# Substitutions in a minibinder against a bacterial HNH nuclease domain-containing protein

The target was a bacterial HNH nuclease domain-containing protein.

Target sequence: MSASKRRRVLDIIATDNTFERTDFRGREVWLGKCLHCNAHLMVDLNGDPISRATIEHIIPRTHGGTDALENLGLACARCNQGKGSRHDPRYNKDARAQELVARLQARRRERWRIPEAPDSED

Starting binder sequence: QEISDEELEAEFREVFFRAMNAIQNGAPEADALLRKARRFADRYPQFRKHFRYLRNKARRARRERQ

Structure prediction before any mutation:
Amino acid sequence: MSASKRRRVLDIIATDNTFERTDFRGREVWLGKCLHCNAHLMVDLNGDPISRATIEHIIPRTHGGTDALENLGLACARCNQGKGSRHDPRYNKDARAQELVARLQARRRERWRIPEAPDSED
Amino acid sequence: QEISDEELEAEFREVFFRAMNAIQNGAPEADALLRKARRFADRYPQFRKHFRYLRNKARRARRERQ
């Protein structure tokens, strides 16, 4: 995974209050929750997923979603595989899709935190 | 008169949220929000590193647009 992608994963973690440092088999990891289903996600301190976690765009880029942290979370592999209809060109007009987006936006906002240990370029 | 630490953090959390998203979206209010975050950090030292985090993100976003 590229360095910029790892940095983005770490920025998501830093601003998501479900992620805490914890010990797993003798090493420190980030343990937190999938944005969709709350299943536990595990990421190493360098930003590489240990459990198949992926970057989730709440509004897909194909439907105008940005790369801003308010539009990003981490999702487990199961939830990522189950969202195929989000690529449909008519996605933004579907009431069910709009309700899902609103729910995920609210959850991302609820999880939002000031980075607990901000260290980027200083 | 006392402002609780919880109330102060809640206020700064909102400023941080708005500033970060404006920076990353390239929104015109990004500079004003960054200045507001700076004023918090100048008055309340516990937010100084969070302001530096925002500033660094703003500098990175500018470089990546070039």
């Amino acid at each position: 995974m590229s360095a910029s992608k790892r940095r983005r994963v770490l920025d998501i973690i830093a601003t998501d209050n479900t992620f805490e440092r914890t010990d797993f088999r003798g090493r420190e990891v980030w343990l937190g929750k999938c944005l969709h289903c709350n299943a536990h996600l595990m990421v190493d301190l360098n930003g590489d997923p240990i459990s198949r976690a992926t970057i989730e765009h709440i509004i897909p880029r194909t439907h105008g979603g940005t790369d801003a942290l308010e539009n990003l979370g981490l999702a487990c592999a199961r939830c990522n595989q189950g969202k195929g209809s989000r690529h449909d060109p008519r996605y933004n007009k579907d009431a069910r899709a709009q309700e899902l987006v609103a729910r995920l936006q609210a959850r991302r906002r609820e999880r939002w935190r000031i980075p607990e240990a901000p260290d980027s370029e200083d | 008169q006392e402002i609780s630490d919880e109330e102060l953090e809640a206020e700064f959390r909102e400023v941080f949220f708005r500033a970060m998203n404006a920076i990353q979206n390239g929104a015109p209010e990004a500079d004003a929000l960054l200045r507001k975050a700076r004023r918090f950090a100048d008055r309340y030292p516990q937010f100084r590193k969070h302001f530096r985090y925002l500033r660094n993100k703003a500098r990175r976003a500018r470089r990546e647009r070039q």

All structures and binding outcomes here were computed, not measured.

## Trial 1: p.Glu9Arg, p.Glu14Lys and p.Tyr53Leu

Together, these substitutions were flagged for a large predicted loss of affinity against the starting design, the first incumbent. In the binder's first helix, Glu9 had grazed target Ile114 and Glu14 had formed a salt bridge with target Arg109. In its third, Tyr53 had hydrogen-bonded to target Asp11 and packed against Pro115 and Pro118. The variant could not be placed reliably. Charge reversal or loss of the phenol ring might have contributed, but their effects were inseparable.

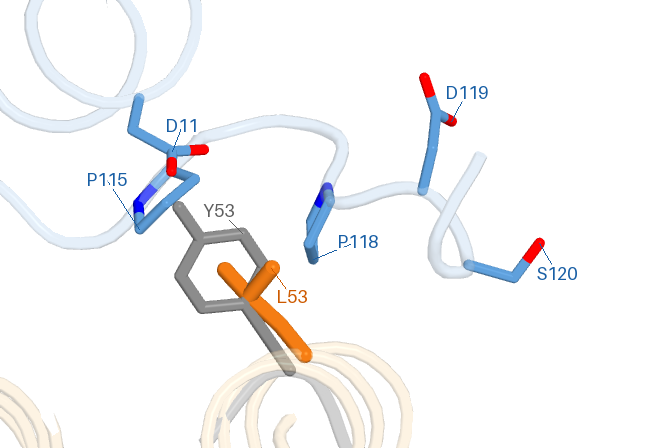
The p.Tyr53Leu site with target Asp11, Pro115 and Pro118, showing the old side chain in gray, the new in orange and target residues in blue. Dashes in these pictures mark polar contacts in a single prediction; the discussion ignores those that don't recur across predictions.

## Trial 2: p.His50Leu

With p.His50Leu in place, predicted binding was much weaker than for the incumbent. Binder His50, in the third helix, had rested against target Ile114 and Pro115 and hydrogen-bonded to the latter's backbone. The leucine variant had no dependable pose. Leucine's side chain cannot form hydrogen bonds, suggesting that this site needed more than hydrophobic bulk.

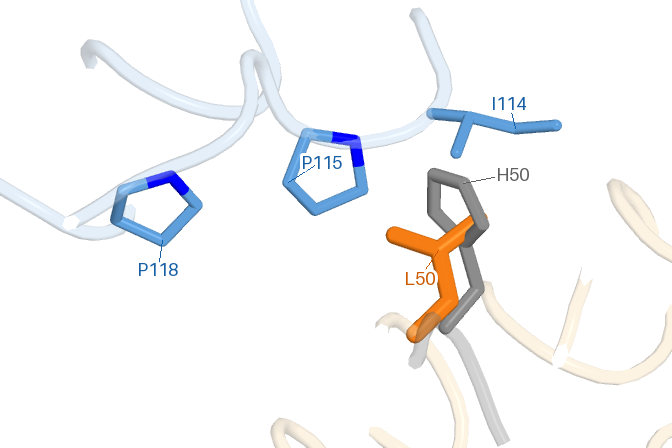
The p.His50Leu site with target Ile114, Pro115 and Pro118.

## Trial 3: p.Glu64Lys

The p.Glu64Lys variant was expected to bind about as well as the incumbent. Neither side chain, near the binder's C-terminus, touched the target consistently, which probably explained the tolerance of charge reversal. Glu64 was kept.

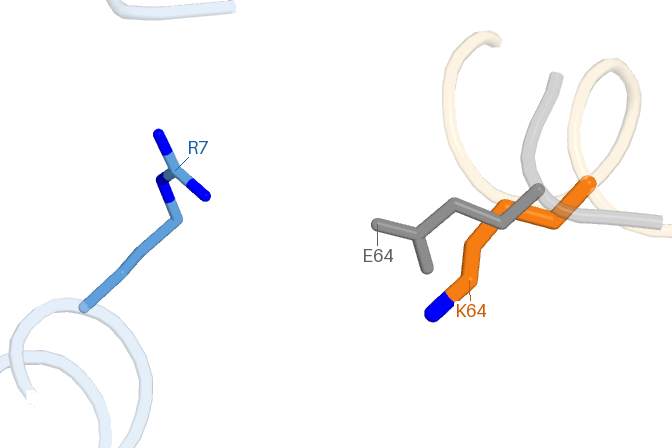
The p.Glu64Lys site with target Arg7.

## Trial 4: p.Asn25Ala

The substitution p.Asn25Ala was predicted to be neutral for binding and was not adopted. Binder Asn25, in the first helix, had hydrogen-bonded to target Thr66, whereas alanine only brushed target Ala68. A hydrogen bond to the backbone of target Leu69 also passed from binder Gln24 to Asn21. The Thr66 bond appeared dispensable.

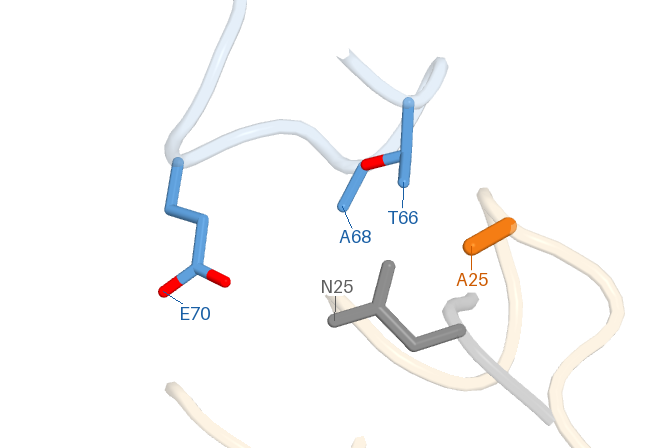
The p.Asn25Ala site with target Thr66, Ala68 and Glu70.

## Trial 5: p.Asn25Phe

A large predicted affinity gain was flagged for p.Asn25Phe, which became the incumbent. Phenylalanine gave up the bond to target Thr66 and made no persistent contact itself, but the binder shifted. Binder Phe17 reached target Ile114, while Lys49 packed against target Glu116 and formed a backbone-to-backbone hydrogen bond with Ala117. Binder Arg13 and Phe16 left target Trp112, and the Glu14 salt bridge disappeared. The benefit may have come from this repositioning; the new ring's own contacts did not explain it.

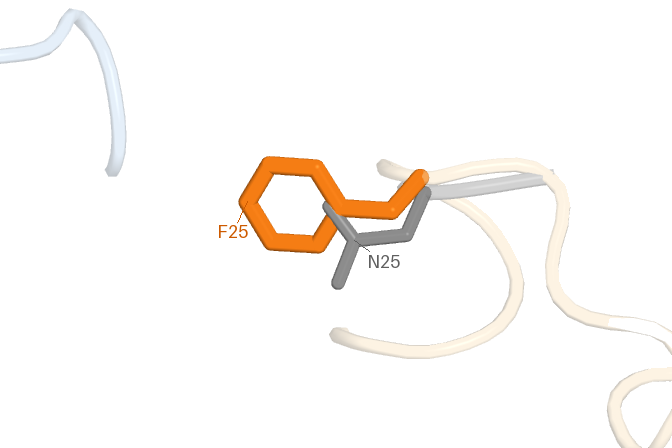
The p.Asn25Phe site with the two binder models superposed and no target residue near enough to draw.

## Trial 6: p.Glu9Arg

With p.Glu9Arg alone added to the incumbent, modelled binding was much weaker. Binder Glu9 had only skimmed target Ile114, yet the arginine variant had no reliable placement. So marginal a contact did not explain the loss, although added positive charge may have been unfavorable near the target's many arginines.

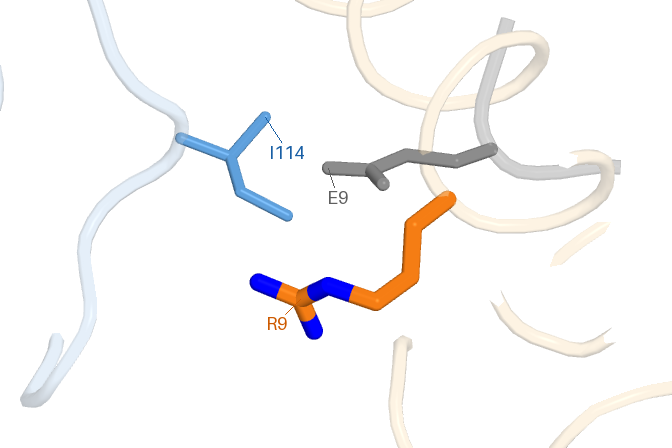
The p.Glu9Arg site with target Ile114.

## Trial 7: p.Asp5Glu, p.Arg13Lys and p.Gln24Arg

This variant was expected to bind more tightly than the incumbent, and all three first-helix substitutions were carried forward. Binder position 5 remained without steady contact, and Lys13 lay against target Ile114 as arginine had.

Binder Gln24 had merely grazed target Asp67 and Ala68. Arg24 formed a salt bridge with target Asp11, hydrogen-bonded to the Asp67 backbone and packed against Leu69, despite the like charge of target Arg8 nearby. Binder Phe17 and Met20 gained contact with target Thr15, and Met20 with Asp11, while they left Ile114 and Trp112, respectively. Binder Tyr53 lost its bond to target Asp11. Arg24 offered a plausible explanation, but this trial did not isolate it.

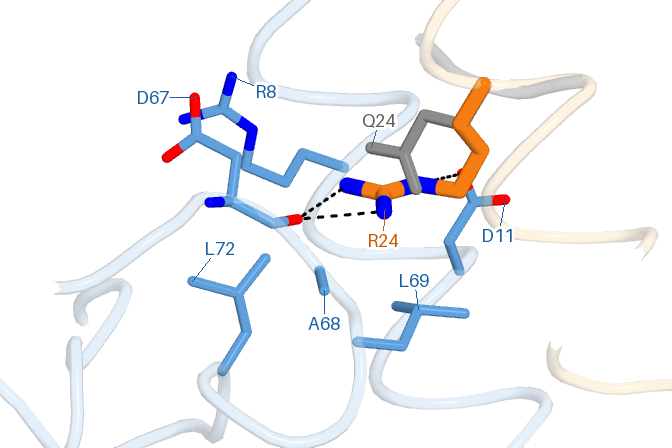
The p.Gln24Arg site in superposed binder models, with target Arg8, Asp11, Asp67, Ala68, Leu69 and Leu72.

## Trial 8: p.Met20Phe, p.Phe25Trp and p.Lys57Val

This combination was predicted to be strongly detrimental and was discarded. Binder Met20 had touched target Asp11, Thr15 and Leu69; the more rigid phenylalanine kept only Leu69. Binder Phe25 by now rested on target Asp67 and Ala68, contacts that tryptophan lacked. Valine removed the salt bridge from binder Lys57, in the third helix, to target Asp11. Binder Asn21 also lost its hydrogen bonds to target Leu69 and Glu70. No single substitution could be blamed.

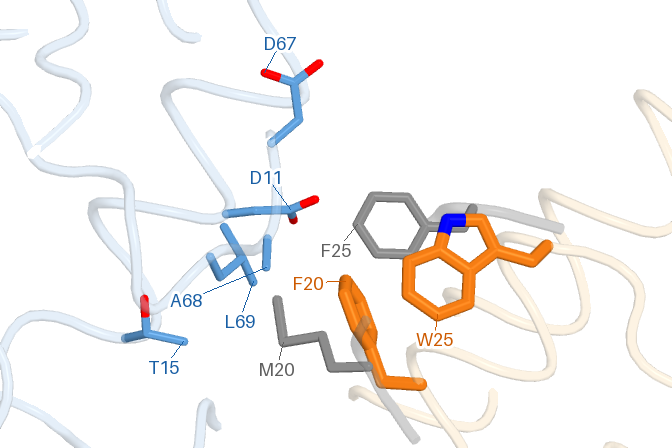
The p.Met20Phe and p.Phe25Trp sites with target Asp11, Thr15, Asp67, Ala68 and Leu69.

## Trial 9: p.Phe16Tyr, p.Phe17Met and p.Phe25His

These first-helix substitutions were flagged for a predicted affinity loss, and the incumbent stood. Binder Tyr16 preserved packing against target Ile114 and Pro115. Met17 kept target Trp112 but exchanged Thr15 for Glu70, and His25 kept target Asp67 without Ala68. Binder Met20 also lost its packing against target Asp11, Thr15 and Leu69, so the cost may have been spread along the helix.

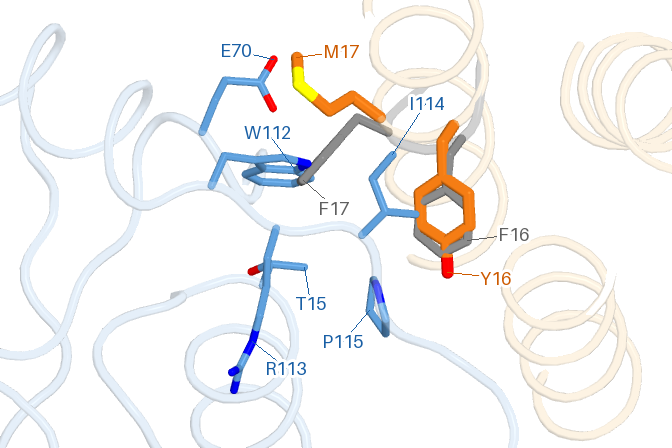
The p.Phe17Met and p.Phe16Tyr sites with target Thr15, Glu70 and Trp112 through Pro115.

## Trial 10: p.Phe17Arg, p.Arg24Asp and p.Glu64Asp

With these substitutions in place, computed binding was much weaker than for the incumbent. Binder Arg17 scarcely reached target Glu70, where phenylalanine had packed against Thr15 and Trp112. Binder Asp24 replaced the salt bridge to target Asp11 with a like-charge encounter. Binder Glu64 had by now paired with target Arg7, and aspartate preserved that bridge. Lost packing and charge repulsion were both plausible causes.

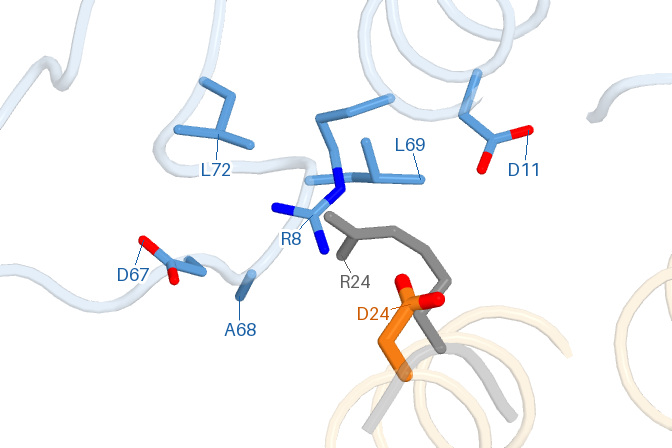
The p.Arg24Asp site with target Arg8, Asp11, Asp67, Ala68, Leu69 and Leu72.

## Trial 11: p.Tyr53Trp

The p.Tyr53Trp variant was expected to bind far less tightly than the incumbent. Like binder Tyr53, tryptophan packed against target Pro115, Glu116 and Ala117, and it also reached Ala14. These contacts did not explain the loss, though the larger ring may have fitted awkwardly between the target's helix and loop.

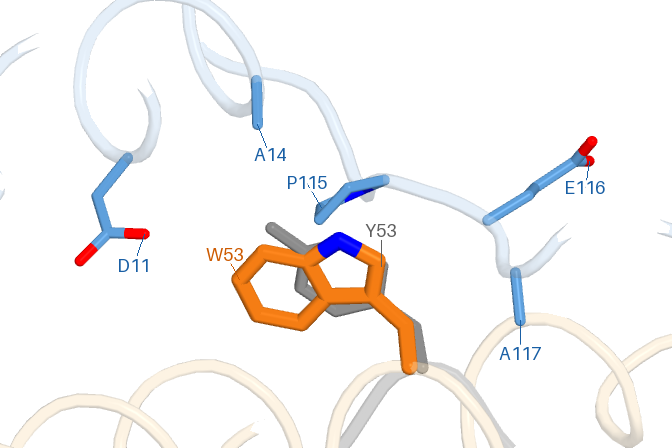
The p.Tyr53Trp site with target Asp11, Ala14, Pro115, Glu116 and Ala117.

## Trial 12: p.Arg24Met

The substitution p.Arg24Met was predicted to be strongly detrimental to binding. Methionine retained packing against target Leu69 but lost both the Asp11 salt bridge and the Asp67 backbone bond. Binder Met20 also left target Thr15. The comparison suggested that arginine's charged, hydrogen-bonding tip supplied something a long nonpolar chain could not.

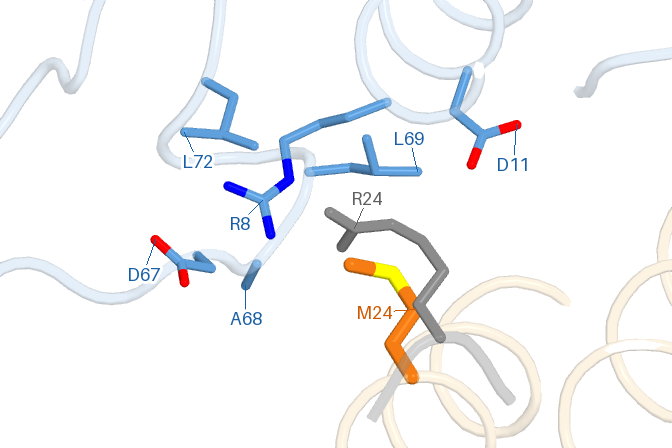
The p.Arg24Met site with target Arg8, Asp11, Asp67, Ala68, Leu69 and Leu72.

## Trial 13: p.Lys57Tyr

A predicted affinity loss was flagged for p.Lys57Tyr. Binder Lys57 had formed a salt bridge with target Asp11, which the new tyrosine hardly reached. Binder Tyr53 regained its hydrogen bond to Asp11, while Phe17 and Met20 left target Thr15. The neutral hydrogen bond apparently did not compensate for the missing charge pair and altered packing.

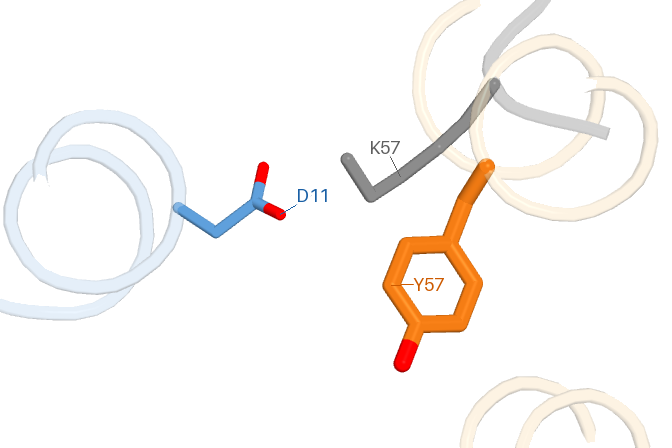
The p.Lys57Tyr site with target Asp11.

## Trial 14: p.Phe16Tyr

With p.Phe16Tyr alone in place, predicted binding was much weaker than for the incumbent. Binder Phe16 had packed against target Ile114 and Pro115, and the variant yielded no trustworthy pose. A hydroxyl might suit that nonpolar patch poorly. However, Tyr16 had kept those contacts in trial 9, so its effect seemed to depend on the accompanying residues.

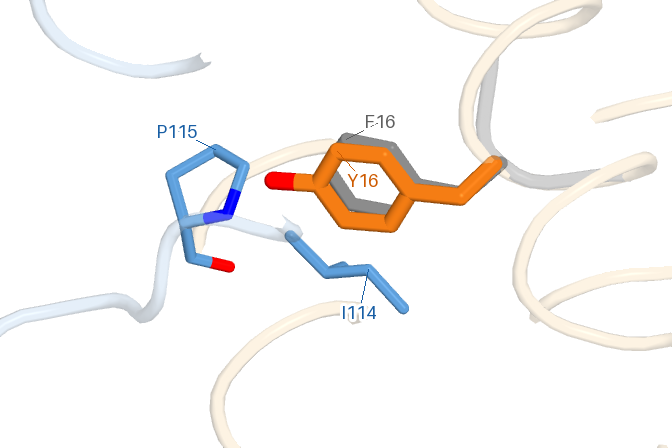
The p.Phe16Tyr variant superposed on the incumbent's pose, with target Ile114 and Pro115.

## Trial 15: p.Met20Leu, p.Arg24Tyr and p.Phe25Ala

This variant was expected to bind far less tightly than the incumbent. Binder Leu20 kept target Leu69 but traded Asp11 and Thr15 for Trp112. Tyr24 hydrogen-bonded to target Asp11 and packed against it, Ala68 and Leu69, yet lacked arginine's salt bridge and Asp67 backbone bond. Ala25 retained only target Ala68. Losing arginine's charge may have mattered again, although the three effects could not be separated.

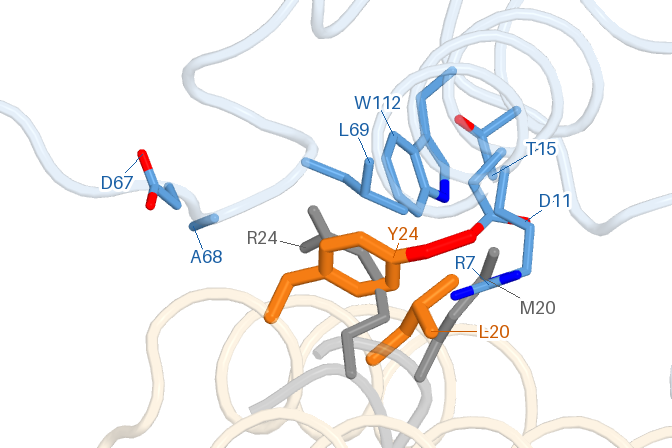
The p.Arg24Tyr and p.Met20Leu sites with target Arg7, Asp11, Thr15, Asp67, Ala68, Leu69 and Trp112.

## Trial 16: p.Arg24Gly

The substitution p.Arg24Gly was predicted to be strongly detrimental. Arginine's interactions gave way to a glancing contact with target Asp67. The binder shifted, with Met20 leaving target Asp11 and Thr15, and Lys49 leaving target Glu116. As with methionine, the missing polar anchor was a likely cause, and glycine may also have loosened the helix.

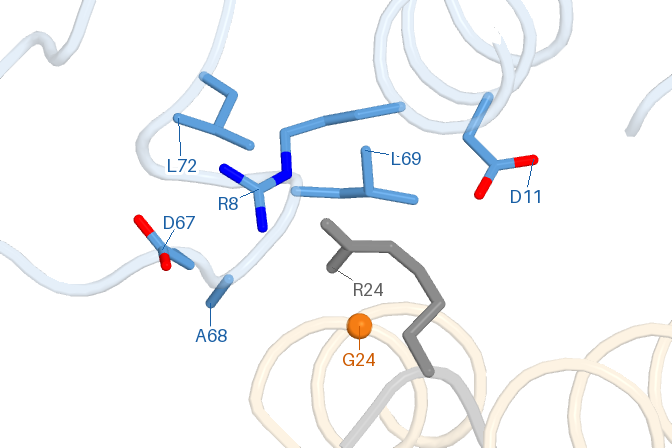
The p.Arg24Gly site with target Arg8, Asp11, Asp67, Ala68, Leu69 and Leu72.

## Trial 17: p.Asn21Asp

A predicted affinity gain was flagged for p.Asn21Asp, which became the incumbent. Like binder Asn21, aspartate packed against target Ala68 and hydrogen-bonded to the Leu69 backbone, but it lacked the bond to Glu70. A carboxylate may accept a backbone hydrogen bond more strongly than an amide does, although the contacts alone did not account for the gain.

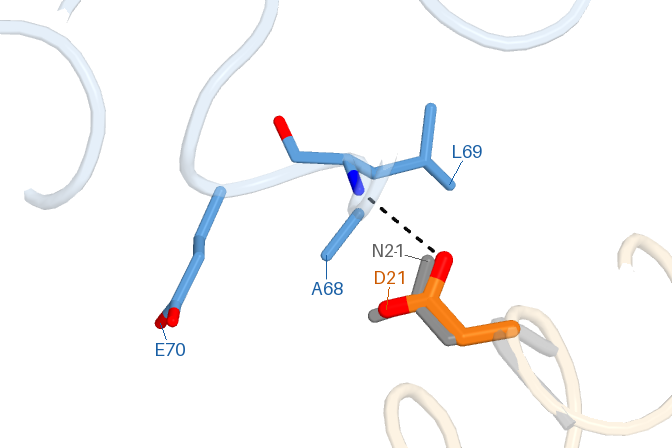
The p.Asn21Asp site with target Ala68, Leu69 and Glu70.

## Trial 18: p.Phe25Lys

With p.Phe25Lys in place, modelled binding was weaker than for the incumbent. Binder Phe25 had lain against target Asp67 and Ala68, while lysine made no lasting contact, even with the aspartate. A flexible, charged chain probably offered this loop a poorer packing surface than the ring had.

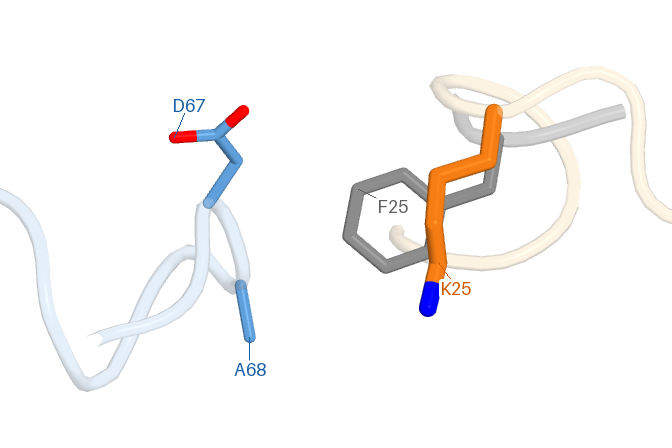
The p.Phe25Lys site with target Asp67 and Ala68.

## The final design and what the target favored

The best design came from trial 17 and carried p.Asp5Glu, p.Arg13Lys, p.Asn21Asp, p.Gln24Arg and p.Asn25Phe. It had a confidently modelled interface and was predicted to bind much more tightly than the starting design.

Final binder sequence: QEISEEELEAEFKEVFFRAMDAIRFGAPEADALLRKARRFADRYPQFRKHFRYLRNKARRARRERQ

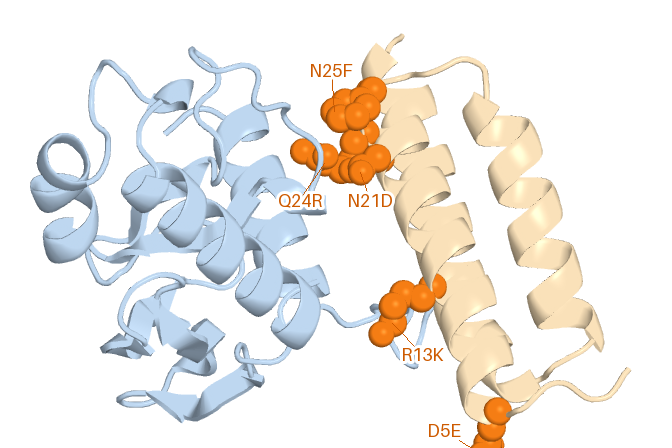
The final complex, with the target in pale blue, the binder in pale orange and side chains differing from the start as orange spheres.

The predictions favored nonpolar packing from the binder's first helix: Phe12 and Phe16 at target Ile114, Phe17 between target Thr15 and the Trp112 to Ile114 stretch, and flexible Met20 against target Asp11, Thr15 and Leu69. Of these, only position 16 was varied alone. At the target's Asp67 to Leu69 loop, they favored Asp21 for backbone hydrogen bonding and Phe25 for packing.

Target Asp11 was best served by positive side chains at binder positions 24 and 57, with Arg24 also bonding to the Asp67 backbone. In the third helix, the predictions favored His50 for hydrogen bonding to the backbone of target Ile114 and Pro115, and Tyr53 for packing along Pro115 to Ala117.

They argued against removing the positive charge at binder position 24 or 57, and against arginine at 9, tyrosine alone at 16, lysine at 25, leucine at 50 and tryptophan at 53.